The target is the bacterial antitoxin ParD: MSMQRKTITITEQMESWVKTQVESGKYGNDSEYFRDLVRKDQERREAENHLRYLLDEAESSGMSERSPQEIWAEAEIRLTGN

The starting binder is an antibody Fv: VH: QVQLQESGPGLVKPSETLSLTCTVSGFSISKYRLHWVRQAPGKGLEWLGVIGTSGKTSYNTPFTSRLTISVDTSKNQFSLKLSSVTAADTAVYYCARGISYAFDHWGQGTLVTVSS VL: EIVLTQSPDFQSVTPKEKVTITCRASQSVLIVLHWYQQKPDQSPKLLIKHTETLLSGIPSRFSGSGSGTDFTLTINSLEAEDAATYYCQQGMYNPYTFGQGTKLEIK

Predicted starting complex, target first:
Amino acid sequence: MSMQRKTITITEQMESWVKTQVESGKYGNDSEYFRDLVRKDQERREAENHLRYLLDEAESSGMSERSPQEIWAEAEIRLTGN
Amino acid sequence: QVQLQESGPGLVKPSETLSLTCTVSGFSISKYRLHWVRQAPGKGLEWLGVIGTSGKTSYNTPFTSRLTISVDTSKNQFSLKLSSVTAADTAVYYCARGISYAFDHWGQGTLVTVSS
Amino acid sequence: EIVLTQSPDFQSVTPKEKVTITCRASQSVLIVLHWYQQKPDQSPKLLIKHTETLLSGIPSRFSGSGSGTDFTLTINSLEAEDAATYYCQQGMYNPYTFGQGTKLEIK
Repeated sequence: MSMQRKTITITEQMESWVKTQVESGKYGNDSEYFRDLVRKDQERREAENHLRYLLDEAESSGMSERSPQEIWAEAEIRLTGN
Repeated sequence: QVQLQESGPGLVKPSETLSLTCTVSGFSISKYRLHWVRQAPGKGLEWLGVIGTSGKTSYNTPFTSRLTISVDTSKNQFSLKLSSVTAADTAVYYCARGISYAFDHWGQGTLVTVSS
Repeated sequence: EIVLTQSPDFQSVTPKEKVTITCRASQSVLIVLHWYQQKPDQSPKLLIKHTETLLSGIPSRFSGSGSGTDFTLTINSLEAEDAATYYCQQGMYNPYTFGQGTKLEIK
């Protein structure tokens, strides 16, 4: 997988926050932090789209008795698995 | 071709029971959650309650002691009864079909005025 | 109960301009947030379900975005027929609740 370089401008407050995350030892550098944010955003959007699908599927099957919380828990399992 | 239509008296006296019927066509009433929503003149929308596919009901908190929603599958209808009405219950009443936890089809609405 | 607060309450807008209406939830409703249009003396009409999914027959100038607590309805290039009151509604938690409405007028 090829790596791409991007230059972004962020506020001083954002810079201070990023520095705190890296200095905590959770991330090796700023780039790892930003890559993790992008990955989590992609996973969140995928889970949200899956939830849309499940909510619509429950409707068309006549199985509208499930709560959105129950349906969302199933989608979150996909995010944490494998 | 999905249609819902409210019917019932437009005038109800204080302390009496408001009774409305929603007649539906174009879908099986037994396969959808069915809702009542109201709108006081010049005001916003207020969800009243729902009857689910199992016949279970859930009512908005202020109405739990006064509201009954029921279904008659043989007539493809569901109904609302609201007891002990006051002037504050004057509103346009809508029936609506539940879809994906939203309301995709609404009746045209019927104004019910509570006045002596 | 989830309180939905819309902004603004009222807006007068020139045709062809972009309009943005916001809806803020008192706690996260994930993406289970819907938008309705109501014209005078008419029943509400569902425009957008689940934050961003346009219903069949709704013009593409309408769009929705957001997640969690902050949601936006956008009308690109406003048309005269878009004069109406707009409501958000959350379906995540019982009881279902609506925003107070945003009345949109065309100048």

The site spans a target helix that includes Arg44 to Glu59, a loop from Met63 to Arg66, and a second helix bearing Pro68, Gln69, Ile71 and Trp72. Binder residues are marked VH or VL and numbered sequentially along each chain; unmarked residues are the target's. Every structure and verdict here comes from prediction, with no affinity measured. Each candidate is built on the best design so far, the incumbent, and compared with it.

The first candidate swaps VL glycine 91 to alanine and is more likely to bind, by the model. Either residue only grazes Pro68. Elsewhere, VL Val32 gains contact with Leu55, while VL Met92 loses a backbone hydrogen bond to Gln69. The added methyl may act indirectly, by shaping its loop. The swap is kept.

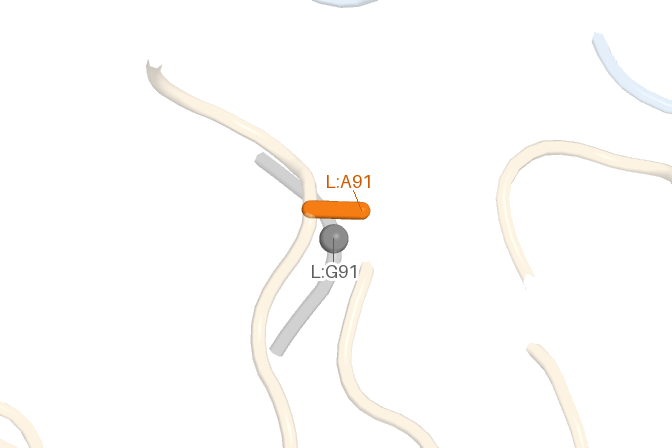
VL glycine 91 to alanine, with old in gray and new in orange; target residues, blue in close-ups, are too distant to appear. Only one of the repeated predictions is pictured each time, with dashes for its possible hydrogen bonds; the text counts only contacts that most of the models share.

Next come three swaps together: VH isoleucine 99 to lysine, VL leucine 30 to isoleucine and VL leucine 55 to methionine. The model finds binding more likely, and all three enter the incumbent. VH 99 still rests on Glu59, VL 30 still meets Leu51 and Trp72, and VL 55 has no lasting target contact. These contacts neither explain the gain nor single out a swap.

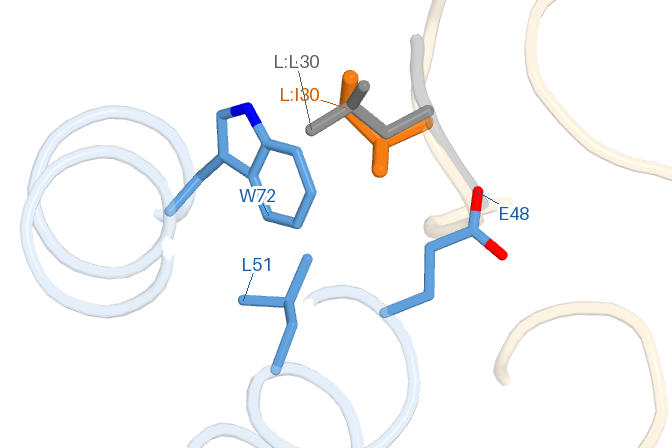
VL leucine 30 to isoleucine, beside Glu48, Leu51 and Trp72.

Swapping VH serine 100 to asparagine makes predicted binding less likely, so serine stays. Both residues hydrogen-bond to Asp56 and, through the backbone, to Glu59, but VL Val32 loses Leu55. Perhaps the larger amide nudges the neighboring packing apart.

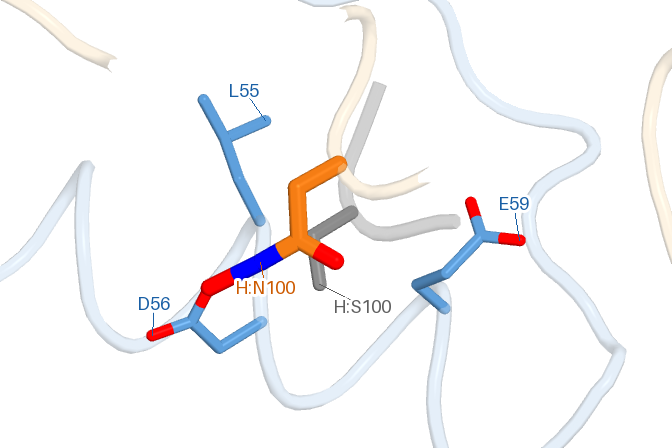
VH serine 100 to asparagine, with Leu55, Asp56 and Glu59.

A candidate combining VH threonine 53 to arginine, VH tyrosine 101 to lysine and VL glutamate 52 to tryptophan is far less likely to bind, by the model, and is dropped. The tyrosine lies against Leu55, Ala58, Pro68 and Ile71 and hydrogen-bonds to the backbone of Ser64 and Arg66; lysine keeps only Leu55 and Pro68. The tryptophan touches Arg52 but cannot replace the salt bridge to it. The new arginine reaches Gly62 while giving up a side-chain hydrogen bond to Glu65, and VH Ser54 loses its backbone bond there. Any of these losses could contribute.

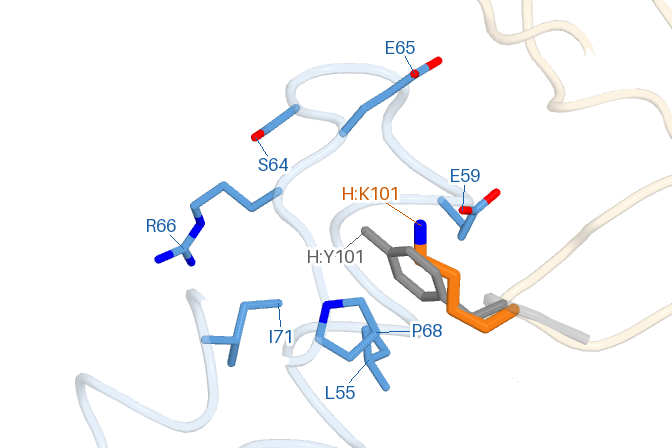
VH tyrosine 101 to lysine, among Leu55, Ser64, Arg66, Pro68 and Ile71.

With VL methionine 92 to leucine, the modelled chance of binding is about the same, and the incumbent stands. Leucine holds Pro68 and Gln69 but loses Trp72 and the backbone bond to Gln69, which the incumbent has regained. Neither lost contact seems essential.

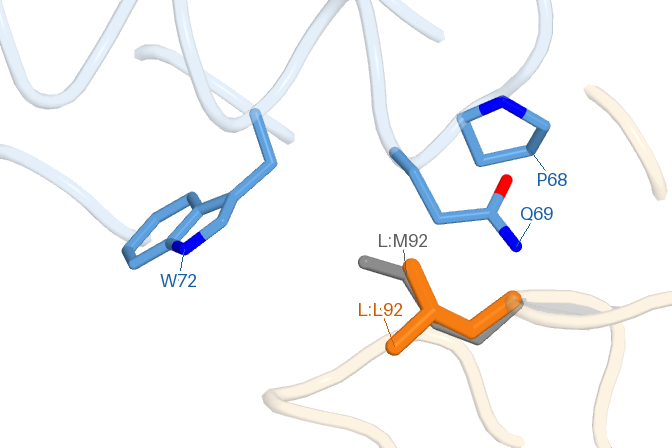
VL methionine 92 to leucine, near Pro68, Gln69 and Trp72.

VH tyrosine 101 to isoleucine, on its own, leaves the design less likely to bind in the model and is set aside. Leu55 and Pro68 remain in contact, but Ala58, Ile71 and both bonds to the target backbone are lost, and VL Val32 leaves Leu55. Hydrophobicity alone appears insufficient without the reach of a ring.

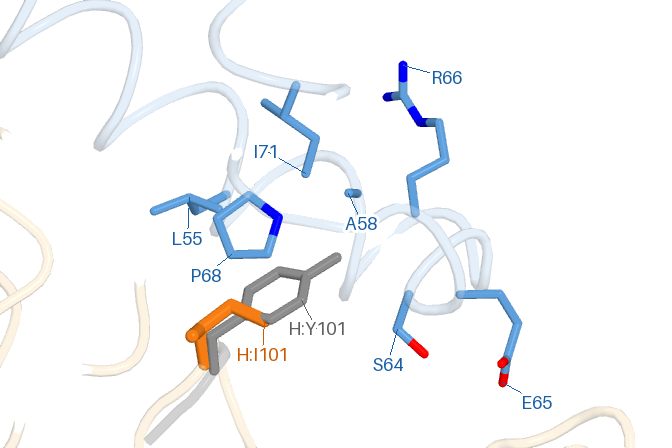
VH tyrosine 101 to isoleucine, with Leu55, Ala58, Ser64, Arg66, Pro68 and Ile71.

VL threonine 51 to alanine gives a candidate that the model considers more likely to bind, and it becomes the incumbent. Both residues merely brush Arg52, so the contacts leave this gain unexplained.

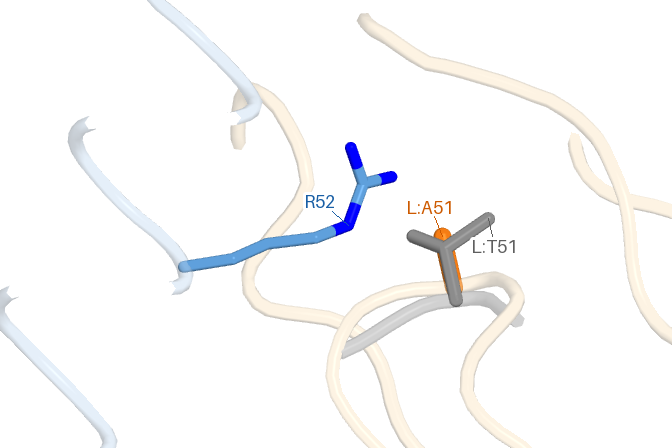
VL threonine 51 to alanine, beside Arg52.

Changing VL alanine 91 to leucine leaves predicted binding about as likely as before, and alanine is retained. The larger side chain still only skims Pro68. VH Ser54 loses its backbone bond to Glu65 and VL Val32 its contact with Leu55, at no evident cost. That cautions against blaming earlier setbacks on VL Val32 alone.

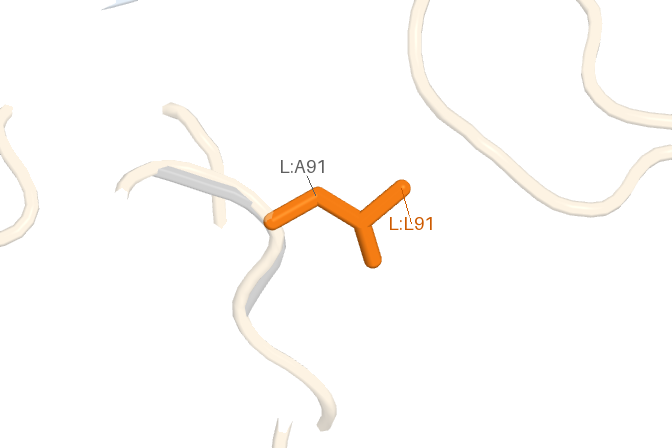
VL alanine 91 to leucine, with no target residue near enough to draw.

After VL isoleucine 31 to glutamine, the design is less likely to bind, by the model, so isoleucine remains. It sits against Glu48, Leu51 and Arg52, whereas glutamine touches only Arg52, adding a hydrogen bond. VL His50 loses its backbone bond to Arg52, and VL Glu52 its packing there; VH Ser100 loses packing on Asp56 as VH Tyr101 gains some on Ser64. Charged side chains have nonpolar stems, and covering these along with Leu51 seems worth more than the new polar bond.

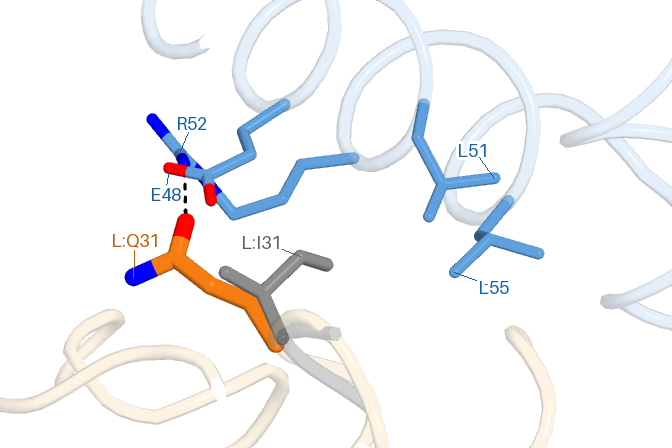
VL isoleucine 31 to glutamine, facing Glu48, Leu51, Arg52 and Leu55.

VL alanine 91 to tyrosine makes no appreciable difference to the prediction and is not adopted. Even this ring scarcely meets Pro68, while Glu65 loses its salt bridge with VH Arg33 and its backbone bond from VH Ser54. Bulk beyond alanine appears to buy nothing.

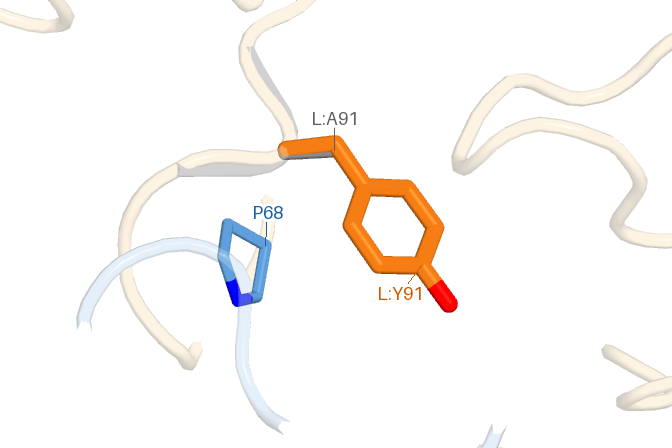
VL alanine 91 to tyrosine, near Pro68.

Together, VH tyrosine 32 to arginine, VH lysine 99 to proline and VL isoleucine 30 to leucine make binding far less likely in the model, and none is kept. VH 32 trades packing on Glu59 for a bond to the Gly62 backbone, while the other two positions keep their partners. Among other shifts, VH Ser100 moves its side-chain bond from Asp56 to Glu59, and VH Arg33 loses its salt bridge with Glu65. Proline may distort the loop carrying VH Ser100 and VH Tyr101, but its effect is not isolated.

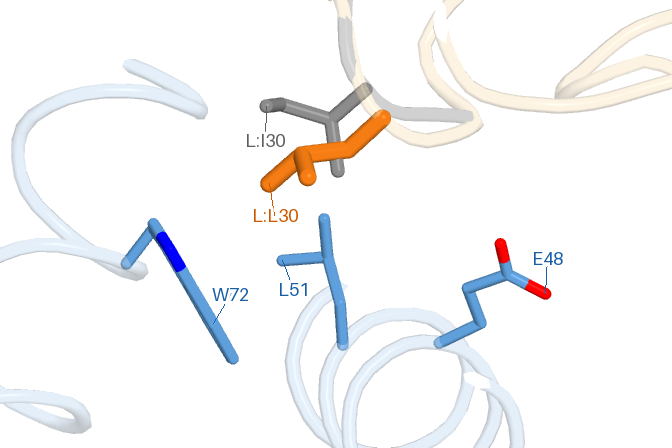
VL isoleucine 30 to leucine, beside Glu48, Leu51 and Trp72.

Another candidate carries VH lysine 99 to isoleucine, VL isoleucine 31 to valine and VL alanine 91 to glycine. By the model it is far less likely to bind, and the incumbent holds. The shorter valine no longer reaches Leu51. The two reversions keep their own contacts, although one undoes the earlier favorable alanine swap. VH Tyr101 also slips off Ala58 and Ile71, and VH Ser100 loses packing on Asp56, suggesting a wider loosening that cannot be assigned to one swap.

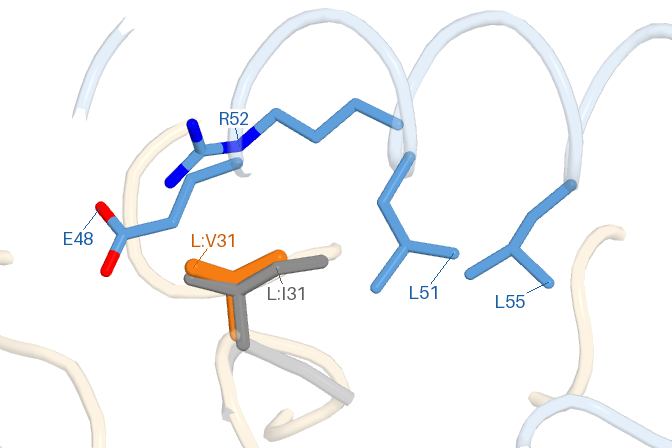
VL isoleucine 31 to valine, with Glu48, Leu51, Arg52 and Leu55.

VH arginine 33 to lysine is about as likely to bind as the incumbent, by the model, so arginine stays. Packing on Ser64 and a salt bridge with Glu65 give way to a bond to the Ser64 backbone and packing on Glu65. This salt bridge looks replaceable.

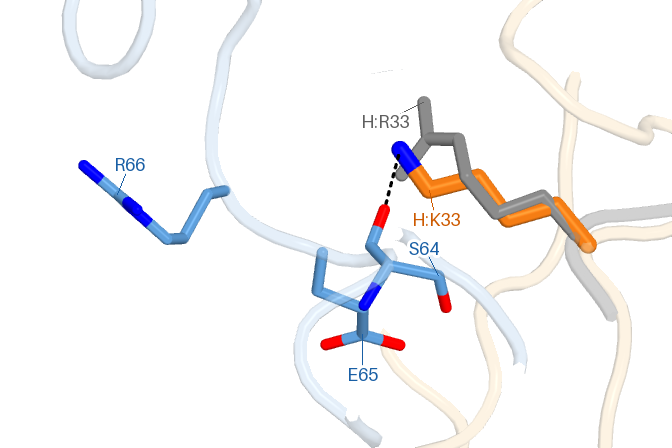
VH arginine 33 to lysine, beside Ser64, Glu65 and Arg66.

The swap of VL isoleucine 31 to tyrosine lowers the predicted likelihood of binding and is discarded. Tyrosine keeps Glu48, Leu51 and Arg52 and even adds hydrogen bonds to their backbone. However, VH Ser100 exchanges its hold on the Asp56 side chain for a bond to that residue's backbone, and VH Arg33 loses its salt bridge. The ring may shift the whole fit, so local gains need not improve the interface.

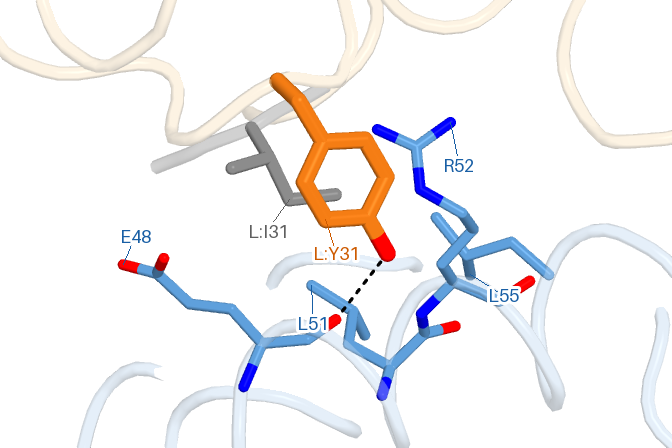
VL isoleucine 31 to tyrosine, facing Glu48, Leu51, Arg52 and Leu55.

With VH tyrosine 101 to tryptophan, the model sees binding as about equally likely, and tyrosine remains. Tryptophan preserves contact with Leu55, Ala58, Pro68 and Ile71 and rests on Ser64, but forms neither bond to the target backbone. Set beside the isoleucine result, this suggests that broad aromatic coverage matters more than those bonds.

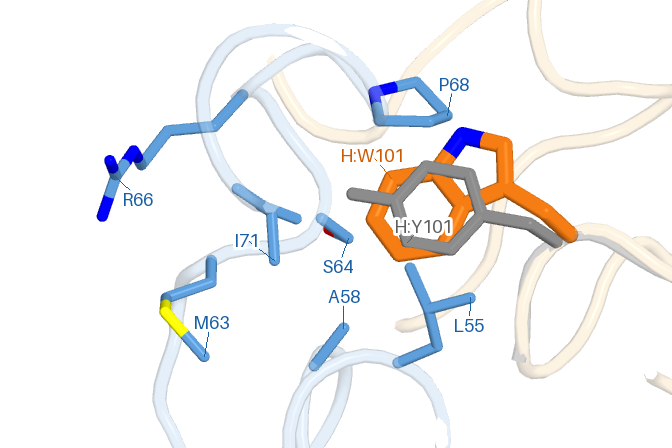
VH tyrosine 101 to tryptophan, among Leu55, Ala58, Ser64, Pro68 and Ile71.

VH threonine 53 to valine leaves the modelled prospect of binding essentially unchanged and is not carried forward. Similar in shape but lacking a hydroxyl, valine keeps the backbone bond to Glu65 and replaces the side-chain bond with packing. The hydroxyl seems dispensable.

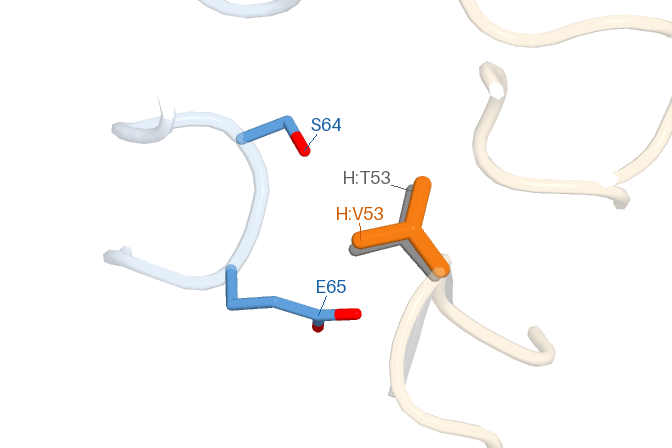
VH threonine 53 to valine, near Ser64 and Glu65.

Swapping VL methionine 92 to tryptophan yields a candidate about as likely to bind, by the model, and methionine is kept. The ring preserves the contacts with Pro68, Gln69 and Trp72. Nearby, VL Ile30 loses Leu51, VL Val32 loses Leu55 and VL Tyr93 loses Gln69, so the bulk seems tolerated without being useful.

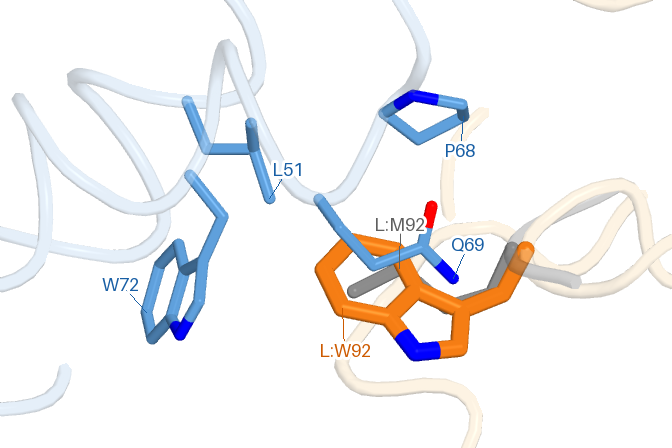
VL methionine 92 to tryptophan, with Leu51, Pro68, Gln69 and Trp72.

The best design overall carries VH isoleucine 99 to lysine and, in VL, leucine 30 to isoleucine, threonine 51 to alanine, leucine 55 to methionine and glycine 91 to alanine. By the model it is far more likely to bind than the starting Fv, although confidence in its predicted interface is moderate.

Its sequence is: VH: QVQLQESGPGLVKPSETLSLTCTVSGFSISKYRLHWVRQAPGKGLEWLGVIGTSGKTSYNTPFTSRLTISVDTSKNQFSLKLSSVTAADTAVYYCARGKSYAFDHWGQGTLVTVSS VL: EIVLTQSPDFQSVTPKEKVTITCRASQSVIIVLHWYQQKPDQSPKLLIKHAETLMSGIPSRFSGSGSGTDFTLTINSLEAEDAATYYCQQAMYNPYTFGQGTKLEIK

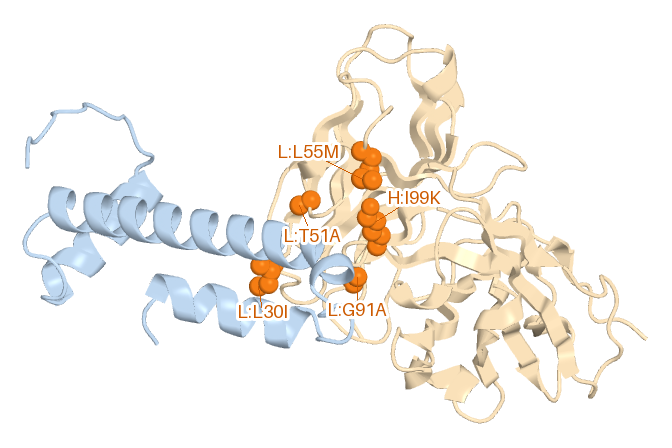
The final complex, with the target pale blue, the binder pale orange and side chains changed from the start as orange spheres.

Against ParD, the predictions favor a large aromatic at VH 101, spanning Leu55, Ala58, Pro68 and Ile71, and isoleucine at VL 31, covering Glu48, Leu51 and Arg52. At VH 100 they prefer a small serine bonding to Asp56. Around these, the favored design keeps hydrophobic residues at VL 30 and VL 92, plus salt bridges from VL Lys49 to Asp56 and VL Glu52 to Arg52, neither tested alone. Alanine is favored over threonine at VL 51 and over glycine at VL 91 despite little direct contact, while VH 33 and VH 53 tolerate conservative swaps. The predictions argue against removing the ring at VH 101, enlarging VH 100 to asparagine, placing a polar or bulky residue at VL 31 and, less certainly, putting proline at VH 99.